# Recognition of a ketosteroid isomerase-like protein by a nanobody

Target, a ketosteroid isomerase-like protein from Rhizomicrobium: MRPAQIFAALATLAAATMGAYAAPKDELIATDKAFSEMSAEKGMHAAFLAYMTDDARLFQGPTPPLSGKAAIAAAFAEEEKSPHYKAQKLTWTPLEAEASSDGTLGWTRGTWVYTVPGEKDAPIKVTGYYVTEWRRQTDGSYKFCLDIGGADKH

Starting nanobody (VHH): QVQLVESGGGSVQAGGSLRLSCAASGNTSLIGYMGWFRQAPGKEREGVAALMTKFDVPYYADSVKGRFTVSLDNAKNTVYLQMNSLKPEDTALYYCAATEGFVSDLDDFRGKVSYWGQGTQVTVSA

The two are predicted to dock like this:
């Protein structure tokens, strides 16, 4: 028996186990952070379209949910006709995630901040909360299939 | 273009309730805020309540907080003003208003109104 090879194999397994145990919930948090960063850099509609599944459902505000990427993209295009669209900024902070045991489905939750220009250089800010459900894709990435939230106190 | 049509005005005794409705029609998908203004005889038009339609965030004048509630039925493109515990000083012509812009408060809203309704009278007797 070769003790050095057994020890090296155990050390390799321990390191791989610790690295492989970057749990699906940690991947979900990282994905949701990247989603928020894309919203800050490329705009909220571009980020949403890049991170959603084809069958995603989007629940925002009092509007009935939009179902499906094509319907959501059409609604986004209509909103983009407004001269005020580009001034809108939406970012968020993921606070918690959980995933199924096989990592195929999970959710993130957190808080969002919506900012538009206000009078006298004072921005108008609205804050709120969200839950996003994510589905693991065949390439191993996550895309969201459901997004819901609401505004904080009024 | 957007058209706003108010209804629900009338006369009540002090302490009573009324519910105003404002139906929006036309190109309503671009409306960001809807709300209510009022003008009493000899006074300037003042903001009463407004709603940010994207996130259902309400705004109220201090004089009506706790008594009035603004709400939206998105399916009908209709904003409501539920007025409870009415006082004689609530007597005014009430106007529905809408804007495509962004507003920080009711005074800011007044300066940015894109569309006005015709007004509906509310009269509160002592």
């Amino acid at each position: 028996m070769r003790p050095a090879q057994i020890f090296a194999a155990l050390a390799t397994l321990a390191a791989a186990t610790m690295g492989a145990y970057a749990a699906p919930k940690d991947e979900l948090i990282a994905t949701d952070k990247a989603f928020s960063e894309m919203s800050a850099e490329k705009g909220m509609h571009a980020a949403f379209l890049a991170y959603m599944t084809d069958d995603a459902r989007l629940f925002q505000g009092p509007t009935p949910p939009l179902s499906g990427k094509a319907a959501i993209a059409a609604a986004f295009a209509e909103e983009e006709k407004s001269p005020h669209y580009k001034a809108q900024k939406l970012t968020w902070t993921p606070l918690e995630a959980e995933a199924s045991s096989d990592g195929t489905l999970g959710w993130t939750r957190g808080t969002w901040v919506y900012t538009v220009p206000g009078e006298k250089d004072a921005p108008i800010k609205v804050t709120g909360y969200y839950v996003t459900e994510w589905r693991r894709q065949t390439d191993g990435s996550y895309k969201f299939c459901l997004d819901i939230g609401g505004a904080d106190k009024h | 273009q957007v058209q706003l049509v108010e209804s629900g005005g009338g006369s009540v005794q002090a302490g009573g309730s009324l519910r105003l409705s404002c139906a929006a029609s036309g190109n309503t998908s671009l409306i960001g805020y809807m709300g209510w203004f009022r003008q009493a005889p000899g006074k300037e038009r003042e903001g009463v309540a407004a709603l940010m339609t994207k996130f259902d965030v309400p705004y109220y004048a201090d004089s009506v907080k706790g008594r009035f509630t603004v709400s939206l039925d998105n399916a009908k493109n209709t904003v409501y003003l539920q007025m409870n515990s009415l006082k004689p000083e609530d007597t005014a012509l009430y106007y529905c208003a809408a804007t495509e812009g962004f507003v920080s408060d009711l005074d800011d809203f007044r300066g940015k109104v894109s569309y006005w309704g015709q007004g509906t009278q509310v009269t509160v007797s002592a």

Residues are numbered sequentially along each chain, without an antibody numbering scheme. The target's site combines strand residues, including aromatic W112 and Y114 and aliphatic V116, I124 and V126, with helical E78, E79 and K81 and loop residues such as S82, H84 and D121. The nanobody's CDR1 lies against the target's S82, its CDR2 covers the aromatic pair, and its CDR3 reaches H84, V116 and E119.

All structures and binding effects described here are computed, not measured. Each round mutates the current lead, initially the starting nanobody.

## Round 1: K54N

The mutation under evaluation is K54N, and the result is a far looser predicted binder. In CDR2, K54 forms a salt bridge with the target's E79 and lies along its Y114. Asparagine, shorter and neutral, yields no reliable model of the complex, suggesting that lysine's charge, reach or both matter.

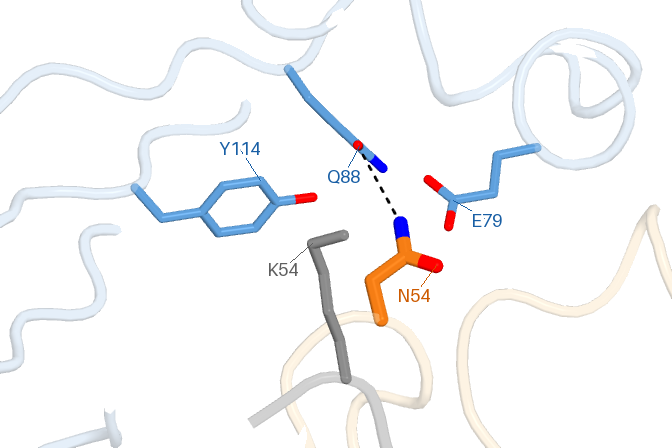
K54N beside the target's E79, Q88 and Y114, with the old side chain gray, the new one orange and target residues blue. Here and below, any dashes link polar atoms that lie close in one sampled model; the text counts only contacts that most of the models share.

## Round 2: E100D

With E100D in place, predicted binding stays level. The shorter CDR3 acid rests against the target's H84, which glutamate only grazes, and the binder's L30 gains contact with the target's K81. These small adjustments bring no net benefit, and E100 stays.

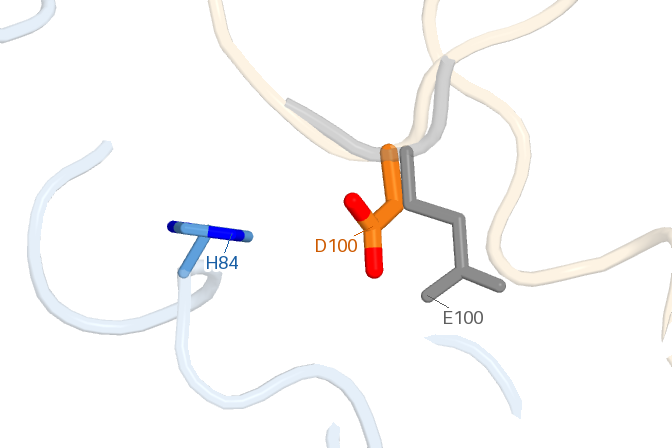
E100D with the target's H84.

## Round 3: F55L

F55L reduces predicted binding relative to the current lead. The CDR2 phenylalanine contacts the target's W112 and Y114, whereas leucine keeps only Y114. The binder's M52 also loses the target's V126. A smaller side chain apparently covers this aromatic surface less well.

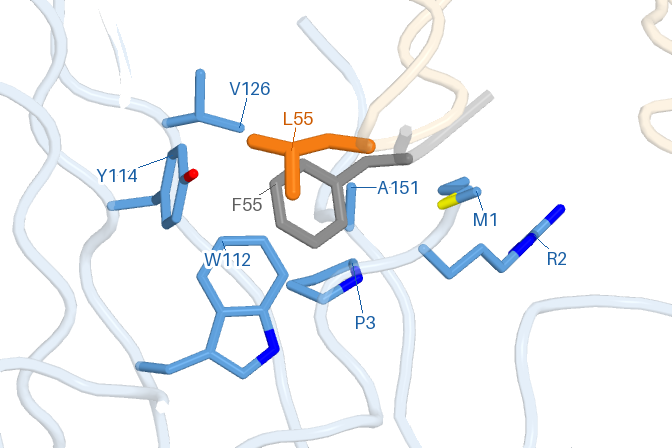
F55L with the target's W112, Y114 and V126.

## Round 4: L30M + E100T + F102Y + S104T

Next comes L30M + E100T + F102Y + S104T, which gives a much weaker modelled binder. In the lead, L30 touches the target's S82, F102 its H84, Q88 and V116, and S104 its I124. The variant cannot be placed with confidence, and no single mutation can be blamed.

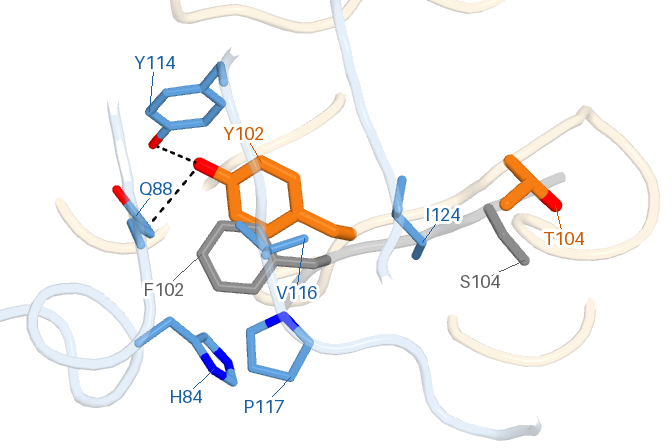
F102Y and S104T near the target's H84, Q88, V116 and I124.

## Round 5: D108E

With D108E, computed binding holds steady. Either acid at this CDR3 position sits against the target's E119, so lengthening the side chain leaves like charges close together. The lead keeps D108.

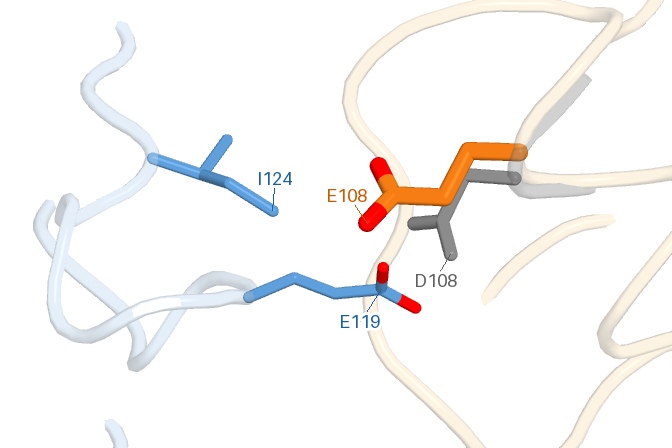
D108E with the target's E119 and I124.

## Round 6: F102G

The effect of F102G is to cut predicted binding sharply. Glycine removes the CDR3 ring that meets the target's H84, Q88 and V116, and no dependable complex emerges. Lost nonpolar bulk is a likely cause, perhaps with added loop flexibility.

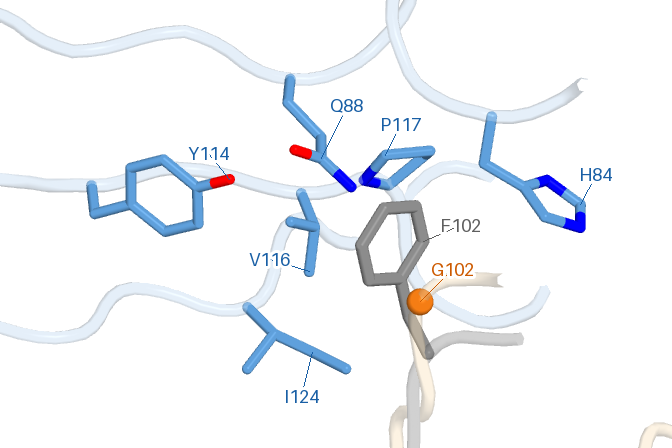
F102G with the target's H84, Q88 and V116.

## Round 7: L30I + F55N + E100A + D108E

The combination evaluated is L30I + F55N + E100A + D108E, and it is predicted to bind far more loosely. Its placement is uncertain. Putting polar asparagine where F55 meets the target's W112 and Y114 is a plausible cause, though only D108E, neutral by itself, has been tested separately.

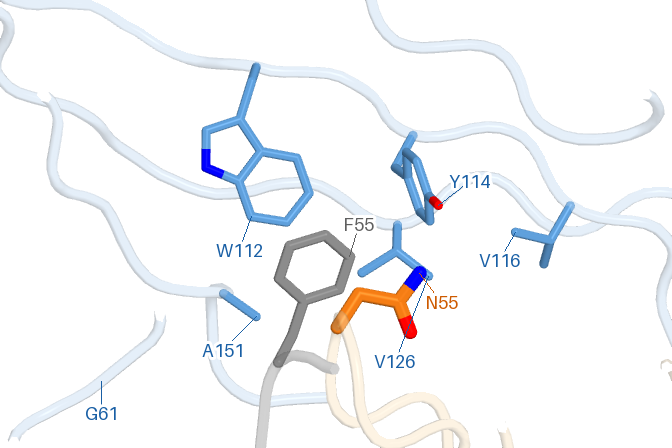
F55N with the target's W112, Y114 and V126.

## Round 8: V103I

With V103I in place, expected binding is about the same. Valine and isoleucine at this CDR3 position both merely brush the target's I124, so the extra carbon finds little to bury. The starting design remains the lead.

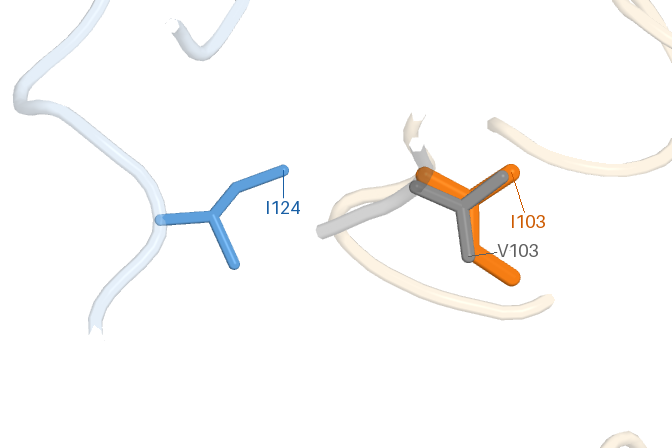
V103I with the target's I124.

## Round 9: F55W + G101D + F102L + G111R

F55W + G101D + F102L + G111R improves predicted binding and becomes the current lead. The broader ring of W55 retains the target's W112 and Y114 and extends to V126, which the binder's V57 now also contacts. D101 hydrogen-bonds to the target's H84, which glycine only skimmed.

L102 keeps the target's H84 and V116 but gives up Q88, and the binder's S104 leaves the target's I124. R111, like the glycine before it, has no stable partner. Wider nonpolar coverage and the hydrogen bond may both help, but their shares cannot be separated.

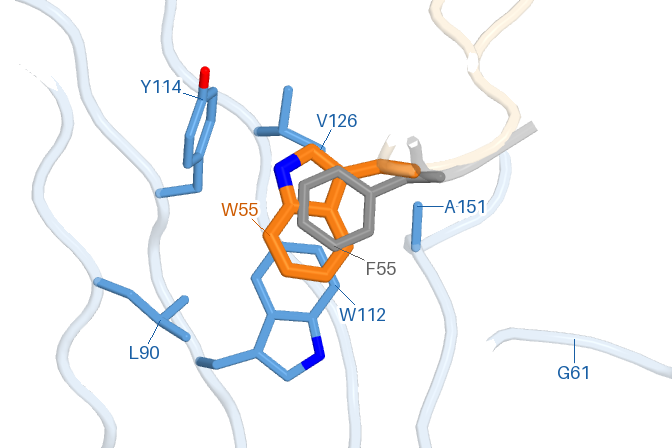
F55W with the target's L90, W112, Y114 and V126.

## Round 10: D108S

D108S is evaluated next, giving a tighter predicted binder that takes over as lead. D108 by now has no persistent target contact, and serine only lightly meets the target's D121. Elsewhere, the binder's R111 gains a salt bridge to that aspartate, and its S104 settles against the target's A122. Removing a negative charge probably eases CDR3's approach to this acidic loop.

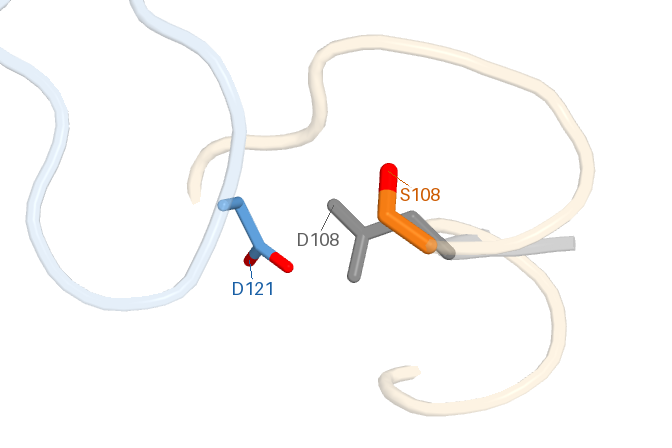
D108S with the target's D121.

## Round 11: S104L

With S104L in place, predicted binding falls steeply. The small CDR3 serine fits against the target's A122, while leucine gives no trustworthy arrangement of the two proteins. There may be too little room for it.

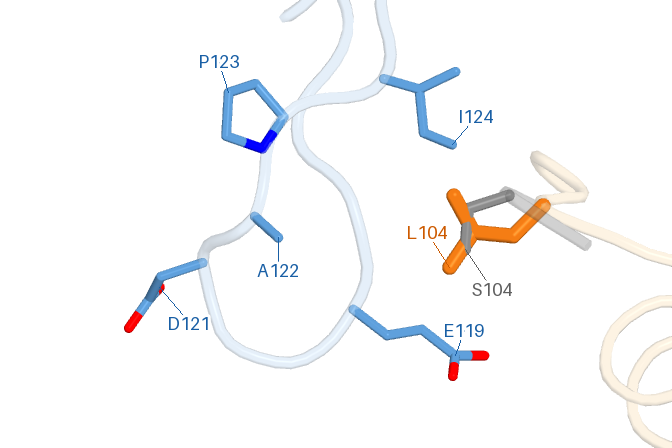
S104L with the target's D121, A122 and I124.

## Round 12: S104V

S104V greatly reduces modelled binding. Valine contacts the target's G118 and I124 instead of A122. The binder's R111 and K112 lose their salt bridges to the target's D121, with K112 turning to E119, and W55 loses contact with the target's L90. Even modest nonpolar bulk seems to upset the fit, so S104 stays.

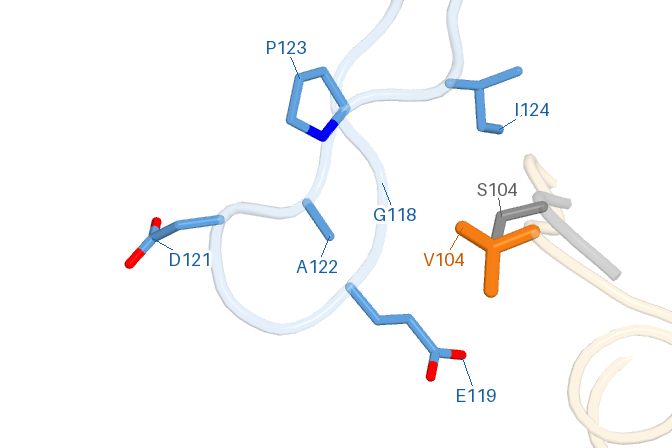
S104V with the target's G118, D121, A122 and I124.

## Round 13: L30N + D101N + V103Q + R111N

The variant under test carries L30N + D101N + V103Q + R111N and is a far looser predicted binder. Neutral amides replace side chains that contact the target's K81 and S82 (L30), hydrogen-bond to its H84 (D101) and pair with its D121 (R111). With no credible complex to inspect, the loss cannot be apportioned.

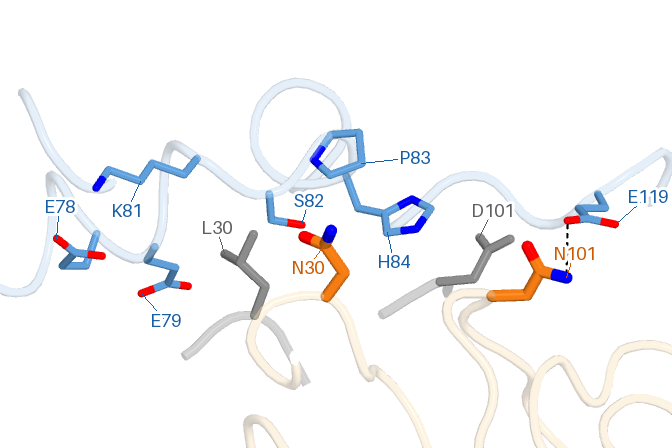
L30N and D101N near the target's K81, S82 and H84.

## Round 14: Y33T + L102T + S104R + K112Q

With Y33T + L102T + S104R + K112Q, computed binding drops heavily, and the binding geometry is unresolved. Y33 of CDR1 has only marginal contact with the target's I124. The other mutations shrink L102 beside the target's V116, enlarge S104 beside its A122, and remove K112's charge opposite its D121. Any could contribute.

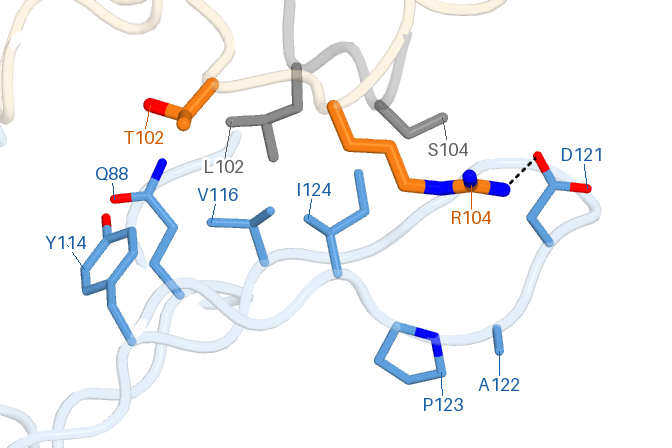
S104R and L102T near the target's V116, A122 and I124.

## Round 15: T53K

What T53K does to predicted binding is improve it, and the mutation is carried forward. Neither threonine nor lysine at this CDR2 position holds a steady contact with the target, so the contacts do not explain the gain.

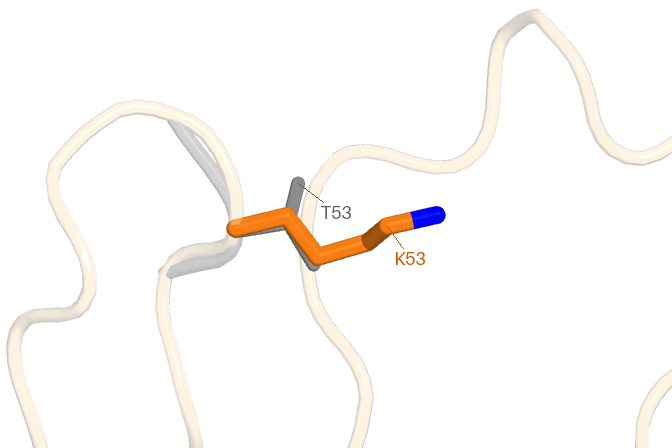
T53K, with no target residue close enough to draw.

## Round 16: S114D

The mutation evaluated is S114D, and the variant is predicted to bind about as tightly as the current lead. This CDR3 position makes no lasting target contact with either side chain, which may be why the charge is tolerated. Serine stays.

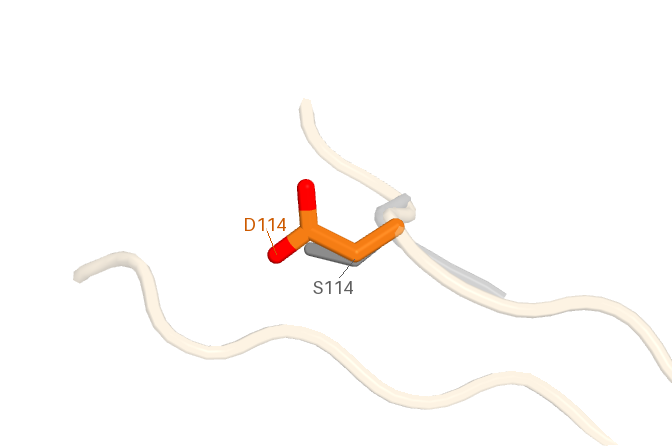
S114D, with no target residue near enough to show.

## Round 17: W55V

With W55V in place, predicted binding falls a long way. Tryptophan spans the target's L90, W112, Y114 and V126, while valine reaches only W112 and Y114. The nanobody shifts, and despite some new contacts its S29 loses a hydrogen bond to the target's E78. As with leucine, a smaller side chain seems unable to fill this surface.

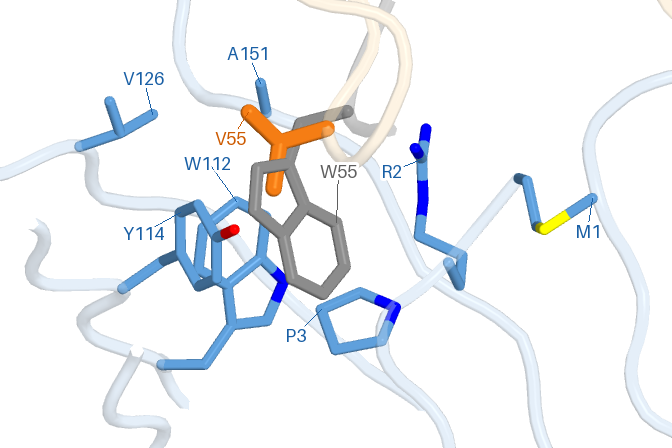
W55V with the target's W112, Y114 and V126.

## What the target wants from a binder

The best design is the lead from round 15, T53K + F55W + G101D + F102L + D108S + G111R. It has a confidently modelled interface and far better predicted binding than the start.

Final nanobody: QVQLVESGGGSVQAGGSLRLSCAASGNTSLIGYMGWFRQAPGKEREGVAALMKKWDVPYYADSVKGRFTVSLDNAKNTVYLQMNSLKPEDTALYYCAATEDLVSDLDSFRRKVSYWGQGTQVTVSA

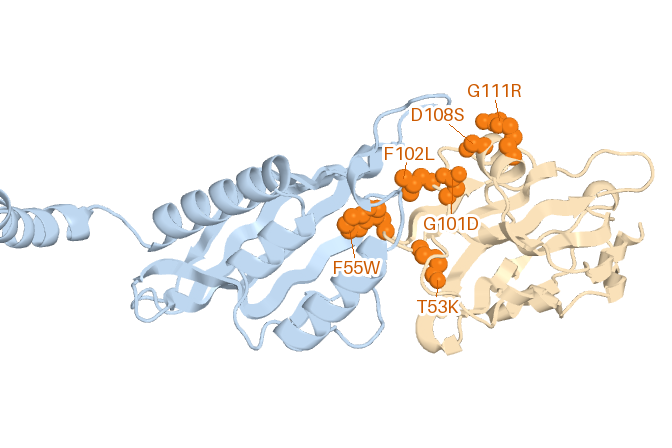
The final complex, with the target pale blue, the binder pale orange and side chains that differ from the start as orange spheres.

In CDR2, the predictions favor a large aromatic at binder position 55, over the target's W112 and Y114, and lysine at 54, opposite its E79. They also favor lysine at 53, for reasons unknown.

In CDR3, they favor nonpolar bulk at 102, against the target's H84 and V116, and a small serine at 104, beside its A122. The target's acidic loop is best met by neutral serine at binder position 108, with R111 and K112 pairing with the target's D121. The binder's D101 adds a hydrogen bond to the target's H84, although neither D101 nor R111 is tested alone.

The changes to avoid, on these predictions, are shrinking binder positions 55 or 54, stripping the side chain from 102, enlarging 104, and keeping an acid at 108.